Fitting a helical minibinder to 7,8-dihydroneopterin aldolase

How does a small helical protein hold on to a surface where aromatic rings and greasy side chains lie among arginines and glutamates? It has to cover nonpolar atoms while leaving each charge either a partner or access to water. That was the problem posed by a site on 7,8-dihydroneopterin aldolase from Bacteroidales.

The target sequence was: MVKKQSMTITQSRIHLHDMRFYAYHGVIEQERRVGGEYIVSLCVDADLSRPVVSDSVNDTLNYAELYRVVAKEMSQPSCLLEHVAGRIGQRVLDNFPQVKTLNVRVTKCNPPMGADCKGASVEMTIER

The starting minibinder, 74 residues long, was: GRSREQEELRRYYLRYNKRRFSRFLRYKRRQGDADDDDFEKVAKITSLEQVEEFFEEIKEDYLEYLRYRRRYRR

The two are predicted to dock like this:
Amino acid sequence: MVKKQSMTITQSRIHLHDMRFYAYHGVIEQERRVGGEYIVSLCVDADLSRPVVSDSVNDTLNYAELYRVVAKEMSQPSCLLEHVAGRIGQRVLDNFPQVKTLNVRVTKCNPPMGADCKGASVEMTIER
Amino acid sequence: GRSREQEELRRYYLRYNKRRFSRFLRYKRRQGDADDDDFEKVAKITSLEQVEEFFEEIKEDYLEYLRYRRRYRR
């Protein structure tokens, strides 16, 4: 069994990289009716010391549950990217009490100003 | 003003959507699922209302195409 000197984990995070959505956010009516492509990246700070030792799924944050929270918020249109990013952050804090800090980035891939770019993003770091 | 900006946005959305619909139709044609009548329909779009109507017709297939494109385009 284990009698070992422990390592100390001082920080740990779970990332959901570049989750892709088709959504209907925007102030402009065409955006809300026809929709567009969006990318959401989420990073949550959580203590992962326990599952590192136990190897138990019950001791960690469930990636699929995090994704489902993001997907639900992305399915409800907002006028502003800031608003949907805020809703994602709030819902993650509400549903996962063990999360103290998170970072969320929401990208609209084809913003309506016709810029030759991959998209426009809002990014927030949110603390409880 | 505002009316000039609204017309510029309208023209932008017409151009943007017709381009992405055509790209989708080229994919469907490679699969044997679209023909010249489909492309003509897109070419005849001149209003945002027609964009919305066309999108509603193709929506399920278009969203599936996007999932396929993302999985196999690297």

All structures and outcomes here were predicted computationally, and none was tested by experiment. Each variant was made from the best design so far, the incumbent, and mutated positions always belong to the binder.

The first variant combined R to H at position 20, in helix 1, with L to Y at position 48, in helix 3. The arginine had hydrogen-bonded to target Y22 and the backbone of G35, while the leucine only grazed target Q30. The calculation strongly disfavored the pair and gave no reliable placement. Histidine may have been too short to reach the arginine's partners, though the bulky tyrosine could also have been responsible.

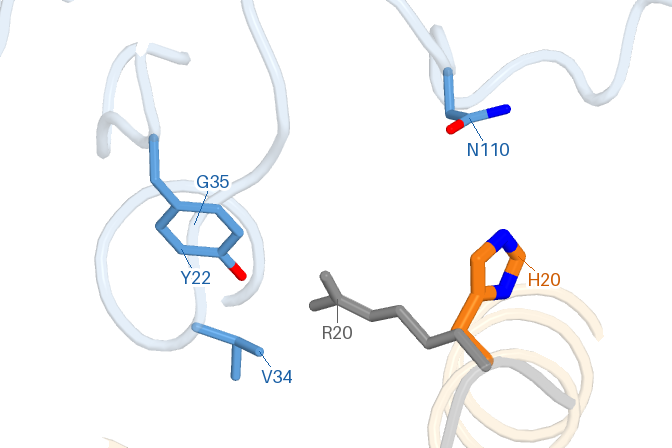
R to H at position 20 is overlaid on the earlier pose near target Y22 and G35, with the old side chain gray, the new one orange and target residues blue. The close-ups each come from a single predicted structure, whose polar contacts are dashed; the discussion ignores those that don't recur across predictions.

Next came E to D at position 52, in helix 3, where the glutamate lay against target R33 and formed a salt bridge with it. This was disfavored, and the binding mode became uncertain. Aspartate keeps the charge but is one carbon shorter, so reach probably mattered.

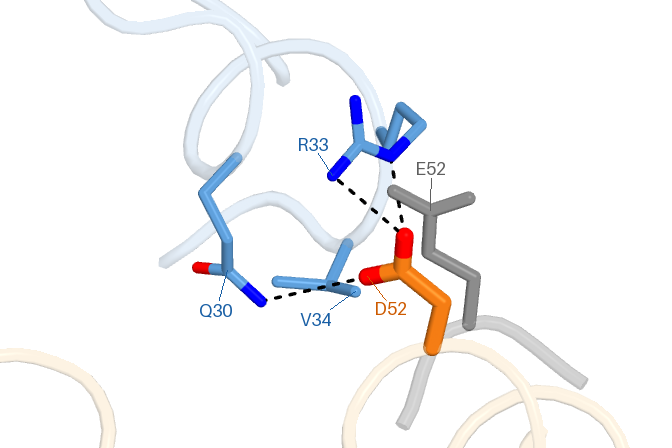
E to D at position 52 is shown with target Q30, R33 and V34.

One turn along, F to P at position 55 removed a ring that rested on target Y22 and V34. The variant was heavily disfavored and could not be placed with confidence. Proline lacks the backbone hydrogen that a helix needs, so it likely distorted helix 3 besides giving up the ring.

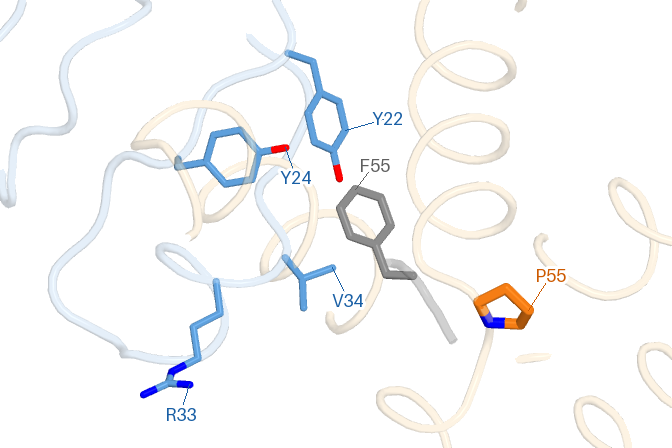
F to P at position 55 is overlaid on the earlier pose beside target Y22 and V34.

Y to A at position 13 cut back a helix 1 tyrosine that touched target I28, Q30, E31 and P112 and hydrogen-bonded to E31. The calculation was essentially indifferent, and the incumbent stayed. Alanine merely brushed target Q30, while binder E52 gained contact with target V34. Apparently a residue could touch a great deal and still be dispensable.

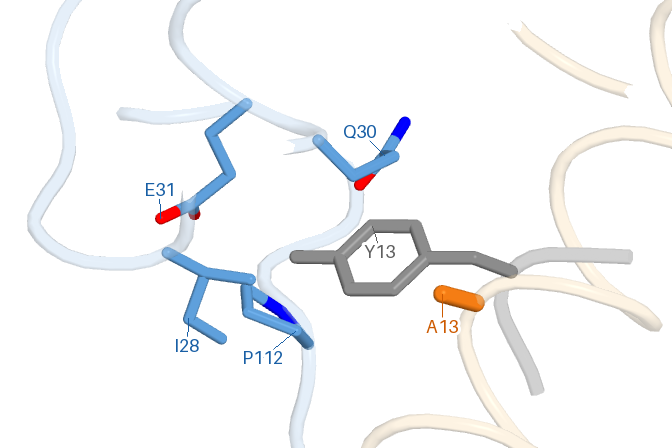
Y to A at position 13 appears among target I28, Q30, E31 and P112.

Y to N at position 16, also in helix 1, replaced a tyrosine that leaned on target N110 and hydrogen-bonded to it. This mutation was disfavored. The asparagine bonded to the backbone of target P111, but binder Y12 lost its own bond there and its contact with target P112, and binder R20 let go of target G35. One new hydrogen bond seemingly did not repay the disturbance.

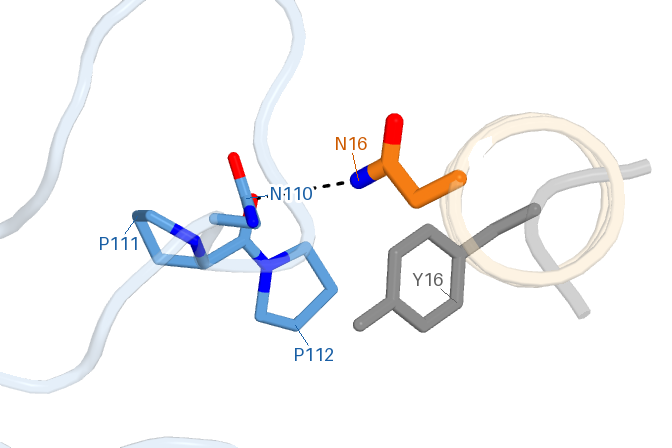
Y to N at position 16 is drawn with target N110, P111 and P112.

Two helix 3 mutations then came together, K to Q at position 59 and L to W at position 63. The lysine had hydrogen-bonded to target Y24, and the leucine had sat against target Y22. The calculation strongly disfavored the combination. With no trustworthy pose, either a lost hydrogen bond or crowding by tryptophan was a plausible cause.

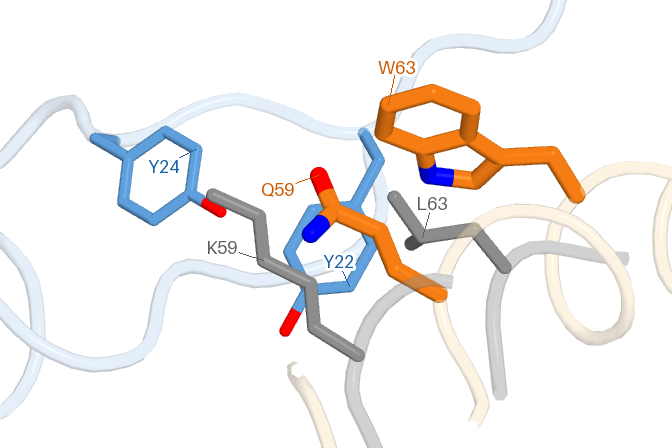
K to Q at position 59 and L to W at position 63 are shown with target Y22 and Y24.

F to A at position 55 exchanged the ring lying on target Y22 and V34 for a methyl group. It was disfavored, leaving no dependable pose. Since alanine suits a helix well, the likely cost was lost nonpolar contact.

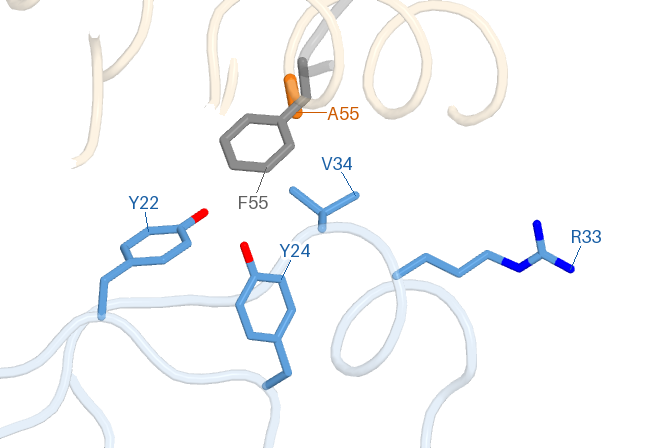
F to A at position 55 appears beside target Y22 and V34.

K to Q at position 59 was then made alone, changing the hydrogen-bond partner of target Y24. It was neither favored nor disfavored, and was not kept. Glutamine preserved the bond, so the positive charge seemed unnecessary. That pointed to the tryptophan at position 63 as the main trouble in the earlier pair.

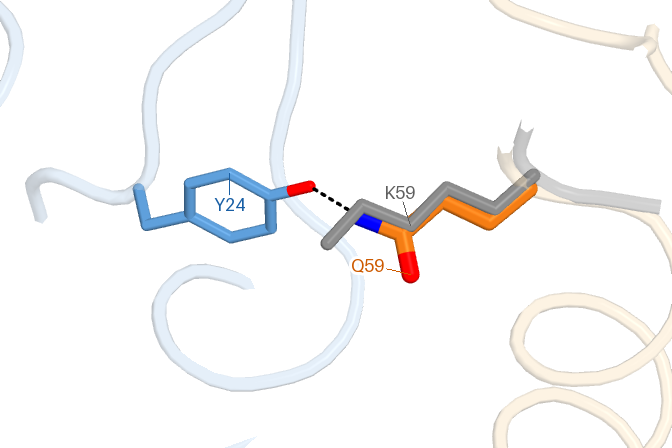
K to Q at position 59 is drawn with target Y24.

Another variant joined Y to Q at position 16 with F to I at position 55, removing one ring from target N110 and another from target Y22 and V34. The calculation disfavored it and found no convincing placement. Losing the tyrosine may have been enough, as with asparagine, but the two effects were not separated.

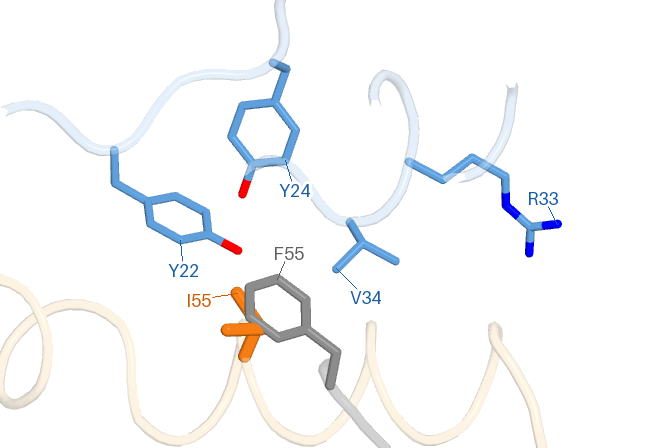
F to I at position 55 is shown near target Y22 and V34.

F to V at position 55 again replaced the ring covering target Y22 and V34. The result was about level, so the starting design remained the incumbent. Valine kept contact with target Y22, and the binder shifted, bringing its L48 against target E29 and R33 while losing contacts with target I28, G35 and R20. A medium-sized nonpolar residue could apparently serve where alanine could not, given some rearrangement.

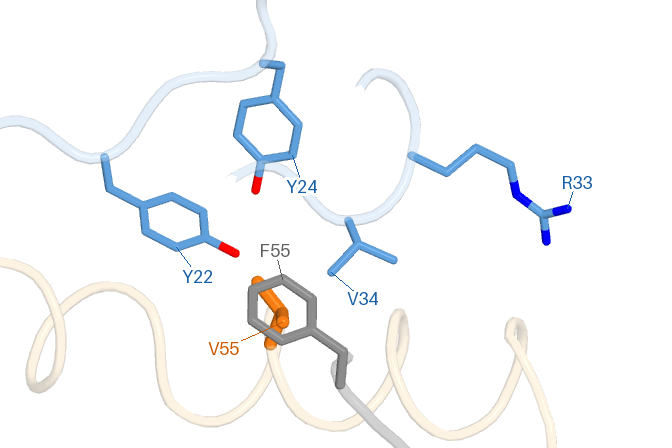
F to V at position 55 appears with target Y22, Y24, R33 and V34.

N to S at position 17 shortened a helix 1 residue that only skimmed target Q30 and V34. The calculation favored this variant, and it became the incumbent. Serine itself made no lasting contact. Binder Y13, however, gave up target I28 and P112 and moved its hydrogen bond from target E31 to the backbone of G35, while binder V51 and E52 closed onto target V34. The smaller side chain probably gave its neighbors room to settle.

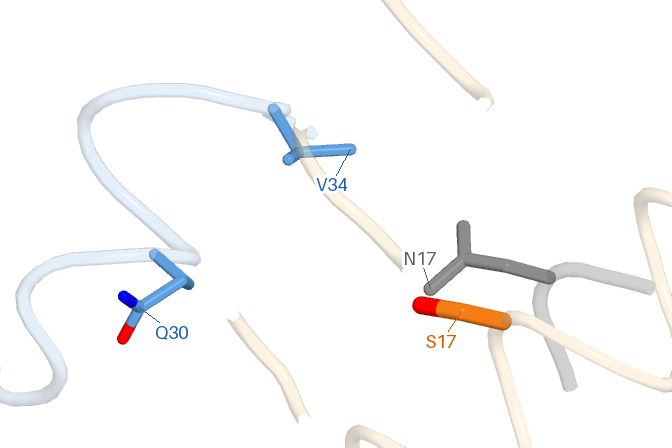
N to S at position 17 is drawn beside target Q30 and V34.

On that background, Y to E at position 16 was paired with R to W at position 74. The tyrosine had rested on target N110, while the arginine, at the chain's end, had no steady partner. The variant was strongly disfavored, and its pose was unresolved. Suspicion fell on position 16, given the earlier replacements there, although the tryptophan could not be cleared.

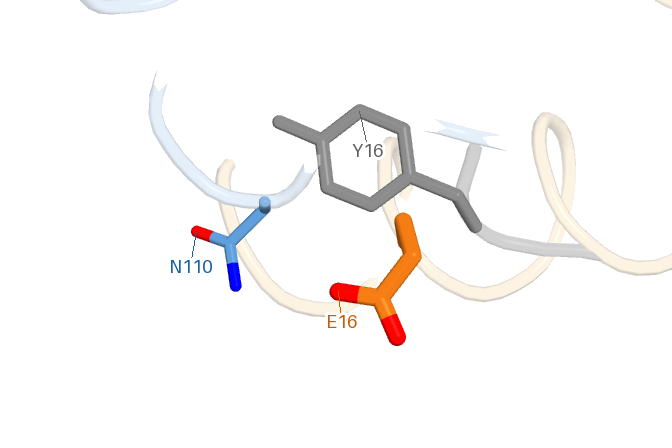
Y to E at position 16 is shown with target N110.

Y to Q at position 13 came with L to P at position 48. In this incumbent the tyrosine touched target Q30 and E31 and bonded to the G35 backbone, and the leucine lay against target Q30. The calculation disfavored the pair by a wide margin. Glutamine contacted target I28 and P112 instead, proline scarcely reached Q30, and binder V51 and E52 left target V34. Proline may have unsettled helix 3, but the tyrosine might also have mattered more in its new arrangement.

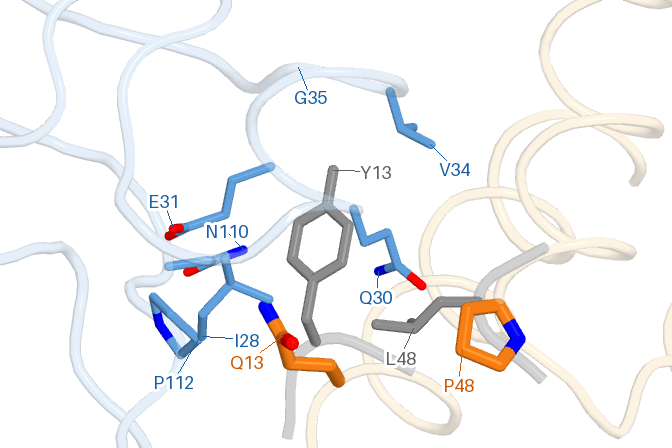
Y to Q at position 13 and L to P at position 48 appear with target I28, Q30, E31, G35 and P112.

E to R at position 49 reversed a helix 3 charge that had only glancing contact with target Q30. This was disfavored. Arginine found no stable partner on the target. Binder Y13 and E52 formed hydrogen bonds to target Q30 and lost their respective holds on target G35 and V34, so the mutation seemed to undo much of the rearrangement that had accompanied the serine.

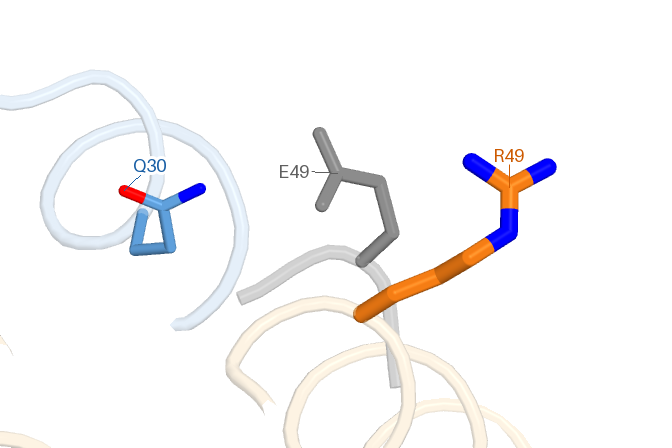
E to R at position 49 is drawn near target Q30.

Y to E at position 12 removed a helix 1 ring that lay along the target loop from P111 to G114 and hydrogen-bonded to the P111 backbone. It was favored by the calculation and carried forward with the serine. Glutamate touched only target M113, but binder Y13 gained contact with target V34, and binder Y16 bonded to the backbone of target E37. Releasing the loop may have let the helix sit better, though the contacts did not clearly explain the gain.

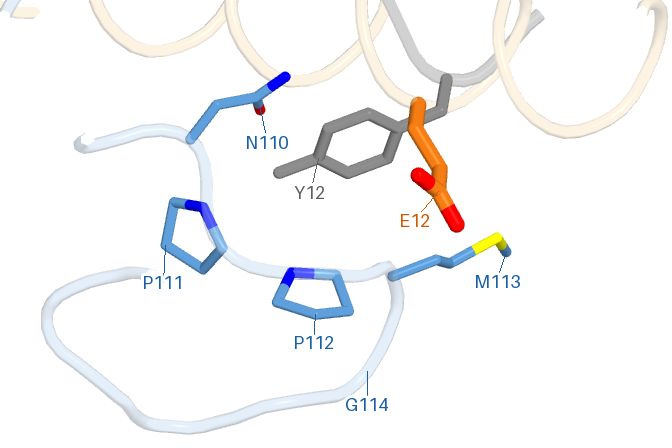
Y to E at position 12 is shown along target N110 to G114.

L to V at position 66 was combined with R to W at position 70, both in helix 3. The leucine had touched target Y22 and E37, and the arginine had lain against the target's R20. The calculation favored the pair, and both were kept. Valine retained contact with target E37, while tryptophan spread across target R20, F21, Y22 and E37 and hydrogen-bonded to E37. The newly gained contacts of binder Y13 and Y16 lapsed. Replacing a like-charge pairing with a broad ring plausibly helped, and valine may have made room, but neither mutation was tried alone.

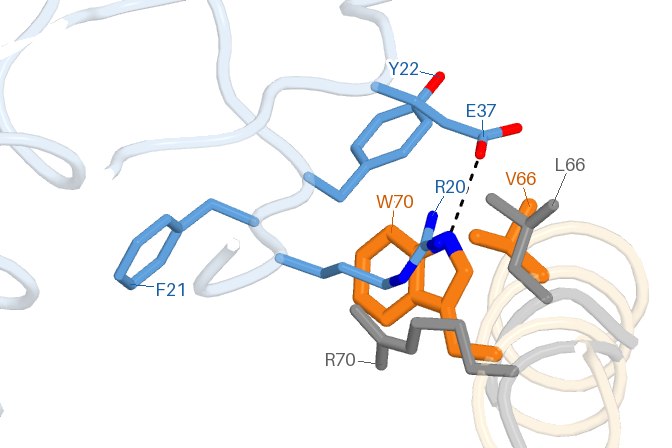
L to V at position 66 and R to W at position 70 appear with target R20, F21, Y22 and E37.

That variant was the best overall, and the calculation strongly favored it over the start. It carried E12, S17, V66 and W70, and its interface was predicted with confidence.

Its sequence was: GRSREQEELRREYLRYSKRRFSRFLRYKRRQGDADDDDFEKVAKITSLEQVEEFFEEIKEDYLEYVRYRWRYRR

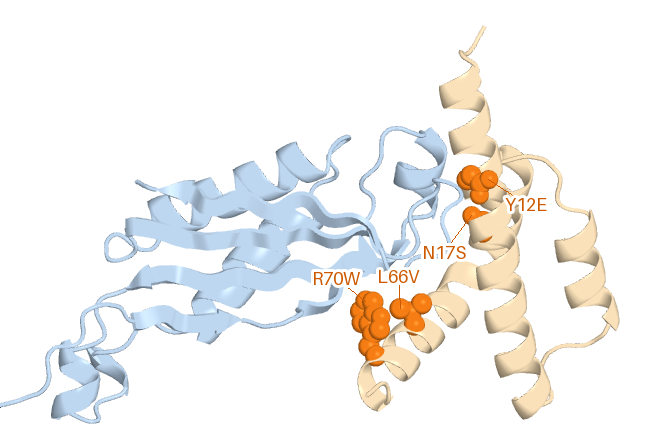
The final complex is shown with the target pale blue, the binder pale orange and side chains that differ from the start as orange spheres.

What, then, did this target want? The predictions favored a binder that covered target Y22 and V34 with nonpolar side chains and met the nearby charges with long partners. On helix 3, that meant phenylalanine at position 55, with valine tolerated, leucine at 63, glutamate at 52 for target R33, and valine at 66 together with tryptophan at 70. Binder R69 paired with target E37 but was never varied. On helix 1, the predictions favored tyrosine at 16, a small serine at 17 and glutamate over tyrosine at 12, with binder Y13 and R20 bonding to the backbone of target G35.

The changes to avoid, by the same predictions, were shortening the acid at 52, stripping 55 down to alanine, removing the ring at 16, placing arginine at 49 and putting proline into helix 3. Tryptophan at 63 was probably too bulky, and histidine at 20 and tyrosine at 48 remained suspect as a pair.